The target is an IrrE N-terminal-like domain-containing protein from Desulfallaceae.

Target sequence: MAERVYQFLINFVANCNISVVYLPLKQITGYDINGLFIHSDIHDSIFIDEDLPLAKKCFVLAHELGHYVLHRRYMNGIWAKSYCLKNNKSWKMRKEAEADRFAYRLLVLVKKLILNGSRRGYRGVYRTYRIAK

Starting minibinder: MTLEEDKALFRELDANNGPRETSIAILRVAFDIMDRIAAIDDSGDDSDDARRERASLEAREFFWVDALSDVYRRAQEAAQ

The two are predicted to dock like this:
Amino acid sequence: MAERVYQFLINFVANCNISVVYLPLKQITGYDINGLFIHSDIHDSIFIDEDLPLAKKCFVLAHELGHYVLHRRYMNGIWAKSYCLKNNKSWKMRKEAEADRFAYRLLVLVKKLILNGSRRGYRGVYRTYRIAK
Amino acid sequence: MTLEEDKALFRELDANNGPRETSIAILRVAFDIMDRIAAIDDSGDDSDDARRERASLEAREFFWVDALSDVYRRAQEAAQ
Repeated sequence: MAERVYQFLINFVANCNISVVYLPLKQITGYDINGLFIHSDIHDSIFIDEDLPLAKKCFVLAHELGHYVLHRRYMNGIWAKSYCLKNNKSWKMRKEAEADRFAYRLLVLVKKLILNGSRRGYRGVYRTYRIAK
Repeated sequence: MTLEEDKALFRELDANNGPRETSIAILRVAFDIMDRIAAIDDSGDDSDDARRERASLEAREFFWVDALSDVYRRAQEAAQ
């Protein structure tokens, strides 16, 4: 199940022209960071800690995709959930909660689509979240 | 460090390294900048000097975000 969910998410992210990059994020940053969303007018990227087990990579992908869908219009910059804990900035913490909720809902939807084998569900995800394919 | 020094550093990193090594260096600098901004915010220092330093750090943060994005935009285009 986790591998099929991962492949679905990777294909979905690729269709959004988002680069997925694997790096030792915890070693690089010194924070317990599992993933980053990086938005600029030039390009969007999702960074995932390369040492995560597959199920956590799936959640990180879904969470960072939440920032792409919901939050990229607010600012260029770096979205990093665990970094926000130190800053205690309530609006960023609310956005992190929104990305978590997005991730949970997306993963439920993707698992249902995989169990039903429906290509129509792919289009439903794009339509539900207002993403051009 | 200044924004012009940042630009010079990025040109050197980009010219001498692949995307992985360049992005590791960029992330280290970006998080150092983010830590410095957080320290100003945590201090409660609202002086003109602190506001000016914070604005300078924010400009440098935006530069490095754009630099990192440019690395992977180019890598994606090269793969096509």

All structures and binding outcomes here come from computed models of the complex, not from measurements.

Step 1. Is predicted complex formation favoured or disfavoured by Asp42→Asn, Tyr72→Val and Gln76→Ala in the starting binder? Tyr72, in helix 3, rests on target Val21 and Phe47; Asp42 and Gln76 only graze the target.

Prediction: Favoured, and this variant becomes the template for further substitutions. Val72 keeps both partners and adds target His43, while Asn42 and Ala76 remain peripheral. A compact side chain may suit the target's strand surface, though no substitution earns the credit alone.

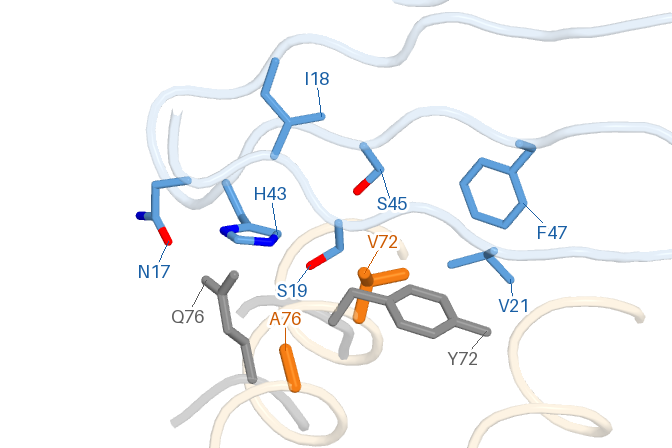
Tyr72→Val and Gln76→Ala near target Val21, His43 and Phe47, with old side chains gray, new ones orange and target residues blue. Here and below, any dashes link polar atoms that lie close in one sampled model; the text goes by what most predictions agree on, which may be fewer bonds.

Step 2. True or false: Arg20→Leu with Leu27→Ile would boost predicted affinity. In helix 2, Arg20 forms a salt bridge with target Glu50, hydrogen-bonds to the Tyr22 backbone and lies against Leu23. Leu27 meets target Ile28 and Phe47.

Prediction: False; modelled affinity drops sharply. Ile27 retains its partners, but Leu20 only brushes target Val21 and Leu23. Losing arginine's polar anchoring is the likelier cause.

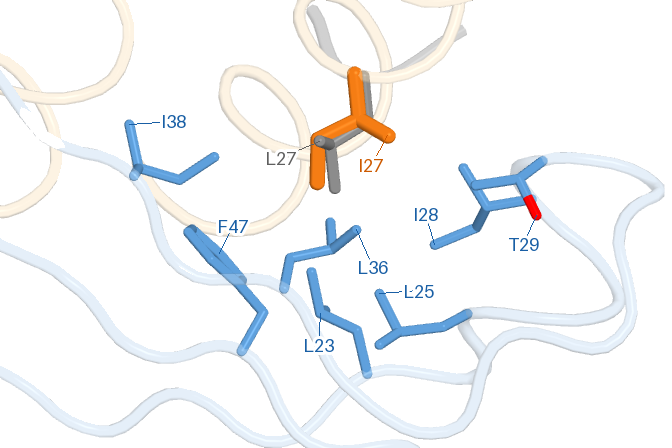
Leu27→Ile near target Ile28 and Phe47.

Step 3. What does Arg20→Leu with Leu27→Met do to predicted affinity? Again, Arg20 holds target Tyr22, Leu23 and Glu50, and Leu27 meets Ile28 and Phe47.

Prediction: Lowers it greatly, and the model finds no reliable placement for the binder. Suspicion falls on Leu20, which is shared with step 2 and cannot form a salt bridge.

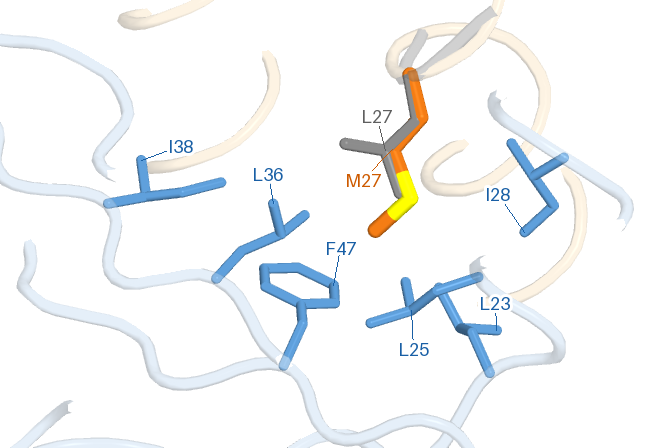
Leu27→Met laid onto the template's pose, near target Ile28 and Phe47.

Step 4. Predict the effect of Asp66→Pro, Ser69→Phe and Asp70→Ser on complex formation. All three helix 3 residues touch target Ile42. Asp66 also hydrogen-bonds to target Ser40, and Ser69 to the His43 backbone.

Prediction: Formation is strongly disfavoured. Pro66 and Ser70 lose touch with the target, and Phe69 leans on His43 without the hydrogen bond. Phenylalanine probably suits this polar patch poorly, and proline may distort the helix.

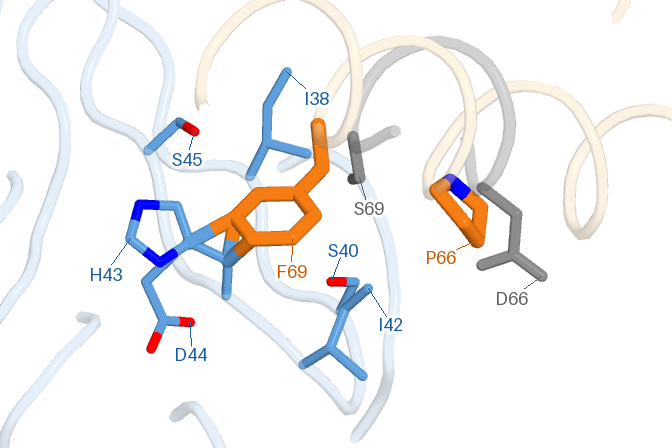
Ser69→Phe and Asp66→Pro near target Ser40, Ile42 and His43.

Step 5. True or false: the Leu68→Trp, Arg73→Leu variant is predicted to bind less tightly than the template. In helix 3, Leu68 sits against target Ile38 and Phe47, and Arg73 against His43.

Prediction: True, much less tightly. The binder adopts another pose, with Trp68 among target Phe8, Phe12, Leu106, Leu109 and Val110, and Leu73 on Phe8. Tryptophan may be too bulky for the original site.

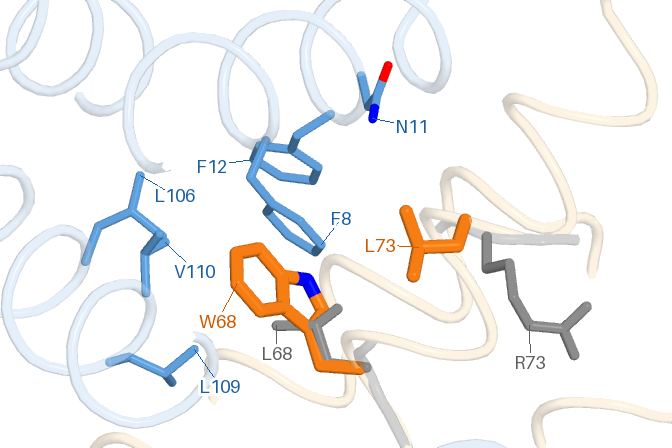
Leu68→Trp and Arg73→Leu near target Phe8, Phe12 and Leu109, with the old binder laid onto the new pose.

Step 6. Is predicted complex formation favoured or disfavoured by Ala38→Val with Val72→Thr? Ala38, in helix 2, touches target Asn87; Val72 touches Val21, His43 and Phe47.

Prediction: Neither, so the template stays. Val38 makes no lasting contact, and Thr72 keeps only target His43. The lost contacts seem dispensable, perhaps because threonine preserves valine's shape.

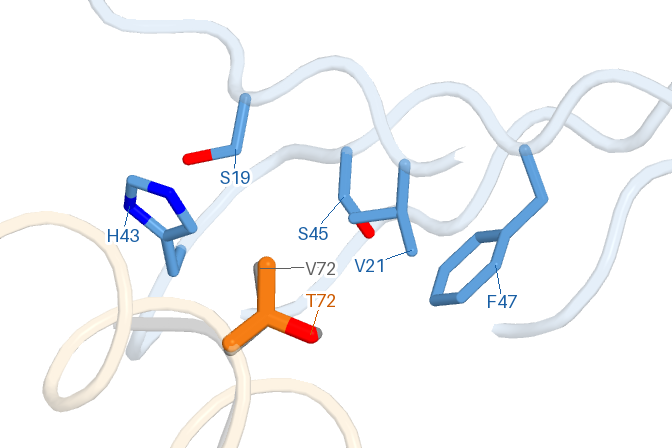
Val72→Thr near target Val21, His43 and Phe47.

Step 7. True or false: Met34→Ile with Arg73→Gln would boost predicted affinity. Met34, in helix 2, lies against target Tyr83 and hydrogen-bonds to it through its own backbone. Arg73 touches target His43.

Prediction: False; modelled affinity goes down. Gln73 keeps His43 and adds a hydrogen bond to the target's Ile42 backbone. Ile34 still touches Tyr83 but loses its hydrogen bond, and binder Phe31 and Asp35 let go of that tyrosine. Branched isoleucine may fit less well there, though losing Arg73 could also matter.

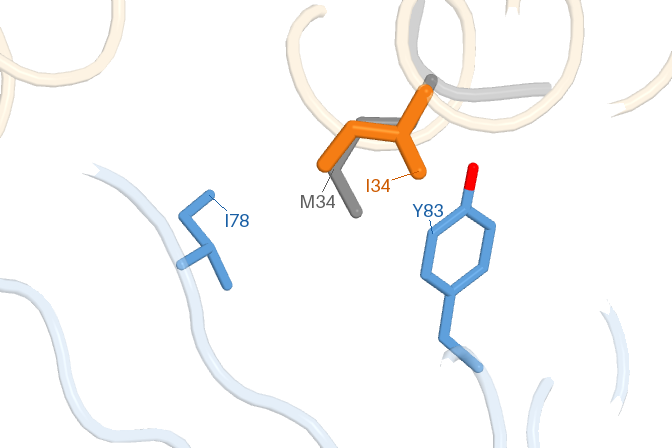
Met34→Ile near target Ile78 and Tyr83.

Step 8. What does Val72→Glu with Arg73→Phe do to predicted affinity? Both original residues touch target His43, and Val72 also meets Val21 and Phe47.

Prediction: Lowers it substantially. Glu72 lies against target Val21 and Phe47, Phe73 against Ile42 and His43, and binder Asp35 loses its hydrogen bonds to Tyr83. Pressing a carboxylate against nonpolar side chains is a plausible cost.

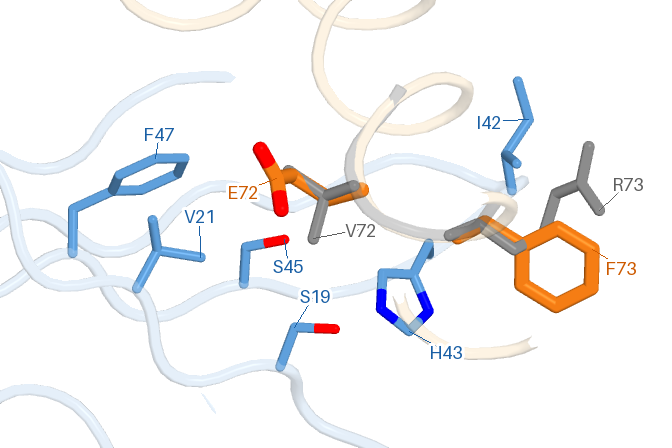
Val72→Glu and Arg73→Phe near target Val21, His43 and Phe47.

Step 9. Predict the effect of Leu27→Met with Ser69→Asn on complex formation. Leu27 meets target Ile28 and Phe47. Ser69 touches target Ile42 and His43, hydrogen-bonding to the latter's backbone.

Prediction: Formation is favoured, and both substitutions enter the template. Met27 additionally reaches target Leu25 and Thr29. Asn69 hydrogen-bonds to target Ser40, Ser45 and the backbones of Ile38 and His43. Flexible methionine may fill the hydrophobic surface better, while an amide can both donate and accept hydrogen bonds. Met27's presence here further implicates Leu20 in step 3.

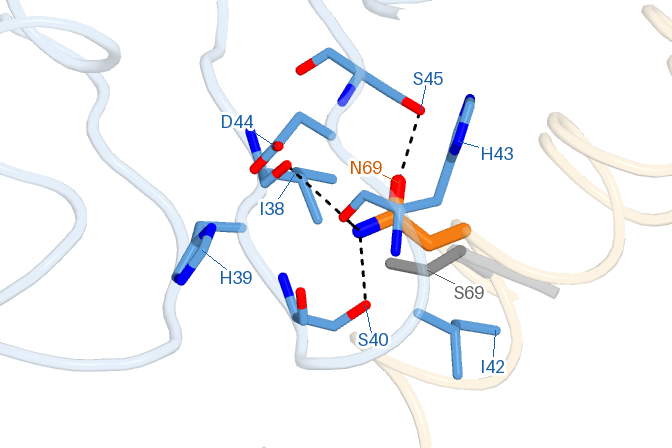
Ser69→Asn among target Ile38, Ser40, His43 and Ser45.

Step 10. True or false: the Asn42→Val, Leu68→Ala variant is predicted to bind less tightly than the template. Asn42 grazes target Asn87, and Leu68 rests on Phe47.

Prediction: False; modelled binding is roughly equal, and the template stays. Val42 has no lasting partner, and Ala68 just skims target Ile38. Leucine's bulk apparently contributes little here.

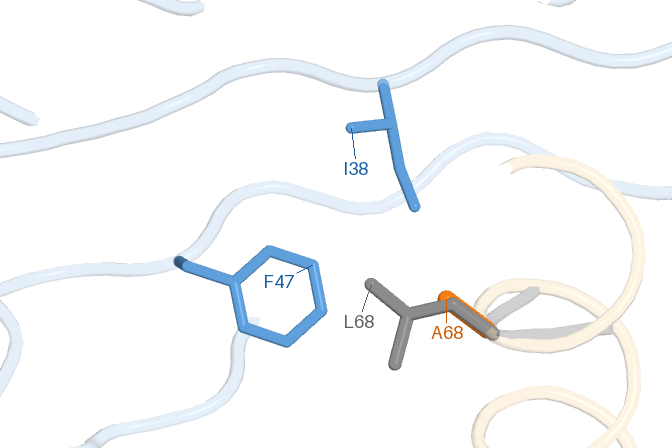
Leu68→Ala near target Ile38 and Phe47.

Step 11. Is predicted complex formation favoured or disfavoured by Asn69→Asp with Arg73→Asn? Asn69 hydrogen-bonds to target Ile38, Ser40, His43 and Ser45, while Arg73 touches His43.

Prediction: Strongly disfavoured, with no dependable pose. Aspartate matches asparagine's shape but cannot donate hydrogen bonds, and it brings negative charge near target Asp44. That may explain the result, although Asn73 could share the blame.

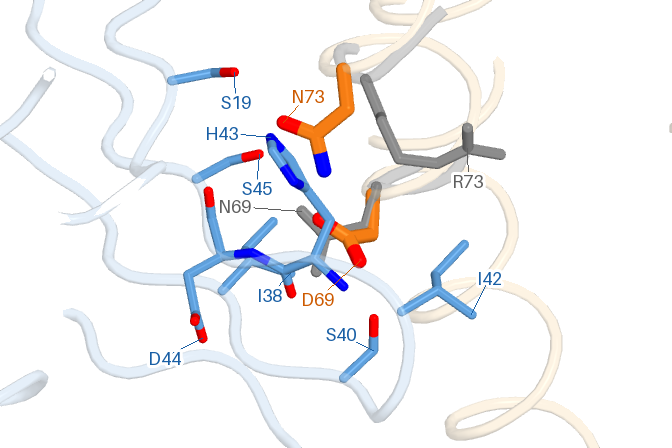
Asn69→Asp and Arg73→Asn laid onto the template's pose, near target Ser40, His43 and Asp44.

Step 12. True or false: Asn42→Thr, Phe62→Asp and Val72→Trp would boost predicted affinity. Asn42 grazes target Asn87, Phe62 in helix 3 touches Asn76, and Val72 meets Val21 and Phe47.

Prediction: False; modelled affinity falls steeply. Thr42 and Asp62 make no lasting contacts. Trp72 keeps valine's partners and hydrogen-bonds through its backbone to target Ser19, but several helix 2 contacts shift. Tryptophan's bulk or the new charge at 62 may unsettle the fit.

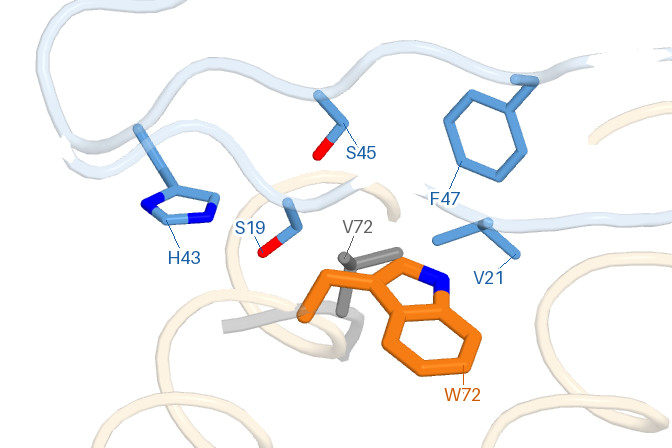
Val72→Trp near target Ser19, Val21 and Phe47.

Step 13. What does combining Ile24→Tyr, Leu68→Phe and Arg73→Glu do to predicted affinity? Ile24, in helix 2, nestles against target Leu23 and Ile28. Leu68 touches target Phe47, and Arg73 His43.

Prediction: Lowers it greatly. The binder's placement is too uncertain to assign contacts. The new rings may crowd the interface, and the charge reversal may add to the cost.

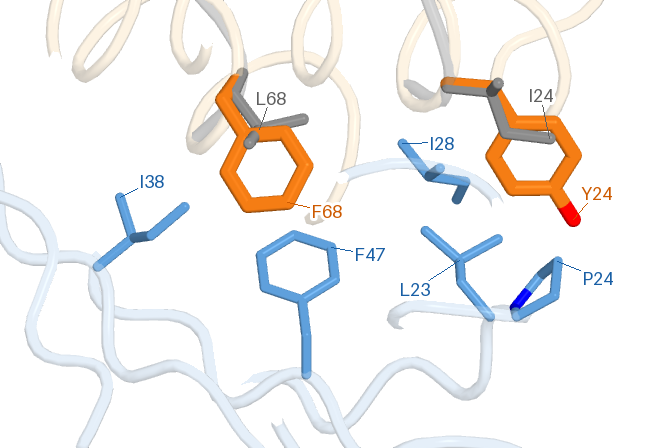
Leu68→Phe and Ile24→Tyr laid onto the template's pose, near target Leu23, Ile28 and Phe47.

Step 14. Predict the effect of Ala30→Phe with Phe31→Asn on complex formation. In helix 2, Ala30 touches target Ile78, while Phe31 spans Thr29, Tyr31, Ile33, Leu36, Ile78 and Tyr83.

Prediction: Formation is essentially unaffected, so the template stays. Phe30 rests on target Ile78, and Asn31 keeps only Thr29, hydrogen-bonding to its backbone. The relocated ring and new bond may compensate, but the contacts do not fully explain this tolerance.

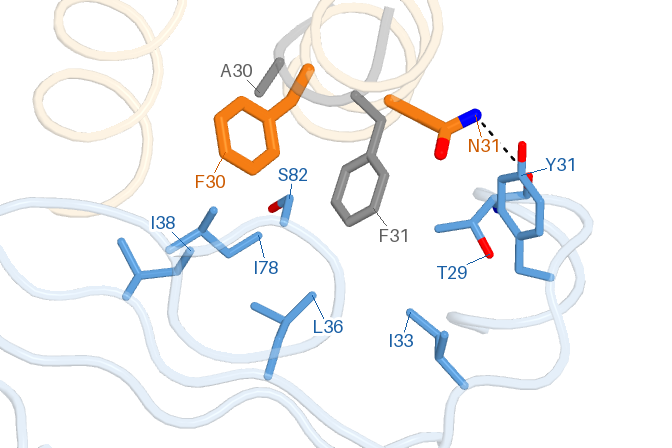
Phe31→Asn and Ala30→Phe near target Thr29, Leu36 and Ile78.

Step 15. True or false: the Arg20→Lys, Asn69→Glu variant is predicted to bind less tightly than the template. Arg20 holds target Tyr22, Leu23 and Glu50; Asn69 bonds to Ile38, Ser40, His43 and Ser45.

Prediction: True, far less tightly. The pose changes, putting Lys20 by target Cys16 and Glu69 by Leu113. Lysine keeps the charge but lacks arginine's hydrogen-bonding geometry, and glutamate, like aspartate, is no donor. Either could be responsible.

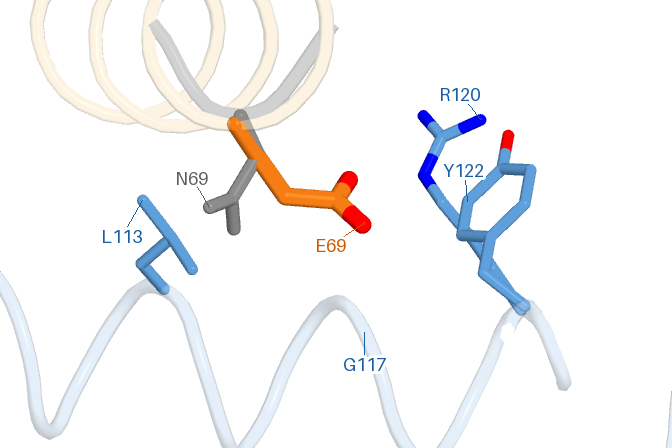
Asn69→Glu near target Leu113, with the old binder laid onto the new pose.

Step 16. Is predicted complex formation favoured or disfavoured by Phe62→Val with Val72→Thr? Phe62 touches target Asn76, and Val72 meets Val21 and Phe47.

Prediction: Neither, and the template stays. Val62 loses touch with the target. Thr72 keeps valine's partners and hydrogen-bonds to target Ser45 and, through its backbone, Ser19. Threonine again seems acceptable, and the ring at 62 is dispensable in this pairing.

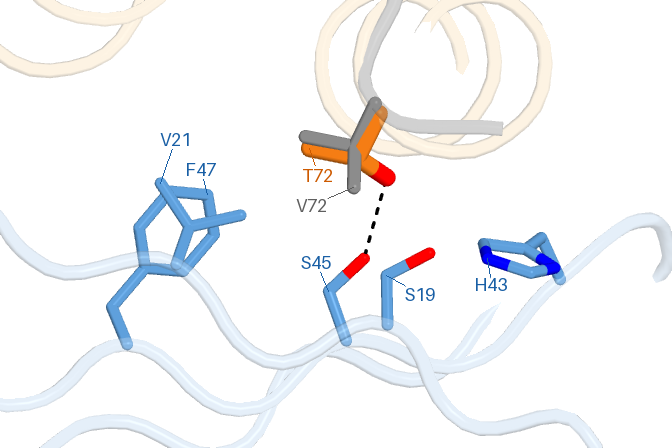
Val72→Thr near target Ser19, Val21, Ser45 and Phe47.

Step 17. True or false: Val29→Ile with Glu61→Tyr would boost predicted affinity. Neither Val29 in helix 2 nor Glu61 in helix 3 touches the target consistently.

Prediction: True; modelled affinity goes up, and both substitutions join the template. Tyr61 settles against target Gly77, Ile78 and Leu85 and hydrogen-bonds to the Ile78 backbone. Binder Ile37 also reaches Leu85. Ile29 still has no partner, so the likelier source is tyrosine, whose ring and hydroxyl suit a nonpolar patch with accessible backbone.

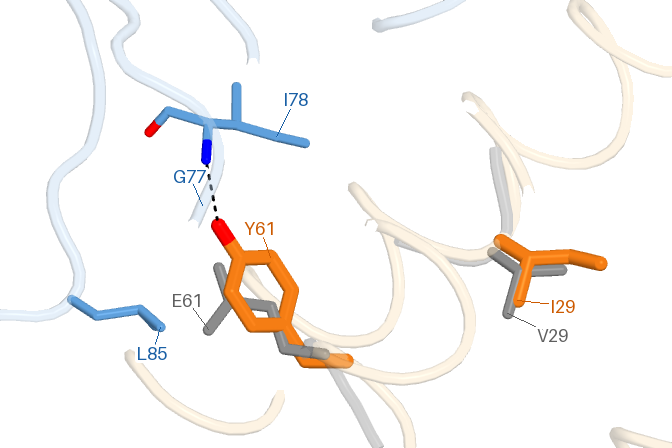
Glu61→Tyr and Val29→Ile, shown with target Gly77, Ile78 and Leu85.

Step 18. What does Asp66→Gln with Asn69→Thr do to predicted affinity? Asp66 grazes target Ser40, while Asn69 bonds to Ile38, Ser40, His43 and Ser45.

Prediction: Nothing meaningful, and the template stays. Gln66 touches target Ile42. Thr69 keeps the hydrogen bond to Ser40 and fits against Ile38 and His43. These contacts may offset the lost bonds, suggesting that asparagine's full network is optional.

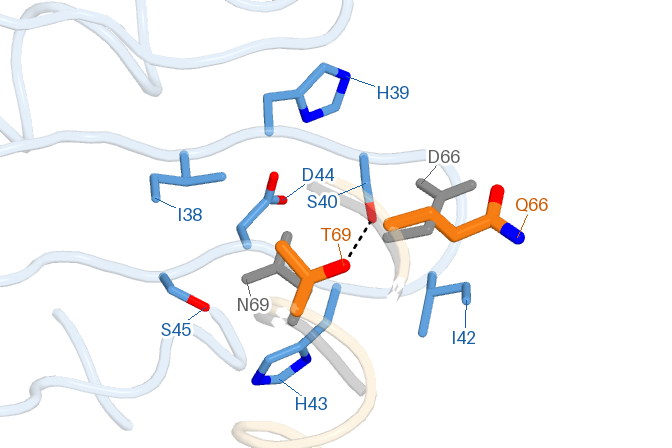
Asn69→Thr and Asp66→Gln near target Ile38, Ser40, Ile42 and His43.

The best design is the step 17 template, carrying Leu27→Met, Val29→Ile, Asp42→Asn, Glu61→Tyr, Ser69→Asn, Tyr72→Val and Gln76→Ala. It is predicted to bind far better than the starting binder, with a confidently modelled interface.

Final sequence: MTLEEDKALFRELDANNGPRETSIAIMRIAFDIMDRIAAIDNSGDDSDDARRERASLEARYFFWVDALNDVVRRAAEAAQ

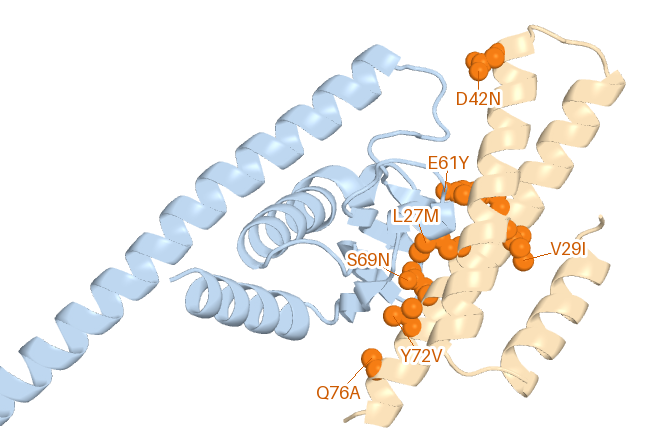
The final complex, with the target pale blue, the binder pale orange and side chains that differ from the start as orange spheres.

Against this target, the predictions favour arginine at binder position 20, paired with target Glu50 and the Tyr22 backbone, and a small, neutral hydrogen-bond donor at 69, with asparagine or threonine beside target Ser40. They favour nonpolar Ile24 and Met27 around target Ile28, Met34 against Tyr83, and tyrosine at 61 over Gly77, Ile78 and Leu85. Compact valine or threonine suits position 72, near target Val21 and Phe47. Binder Phe31, Phe62 and Leu68 contact the target but can each be replaced by something smaller in the combinations tried.

The predictions argue against replacing Arg20, placing acids at 69 or 72, and introducing large rings at 68, 69 or 72. Every variant lacking Arg73 also fares worse. Because substitutions always come in groups, these preferences for individual positions remain inferences.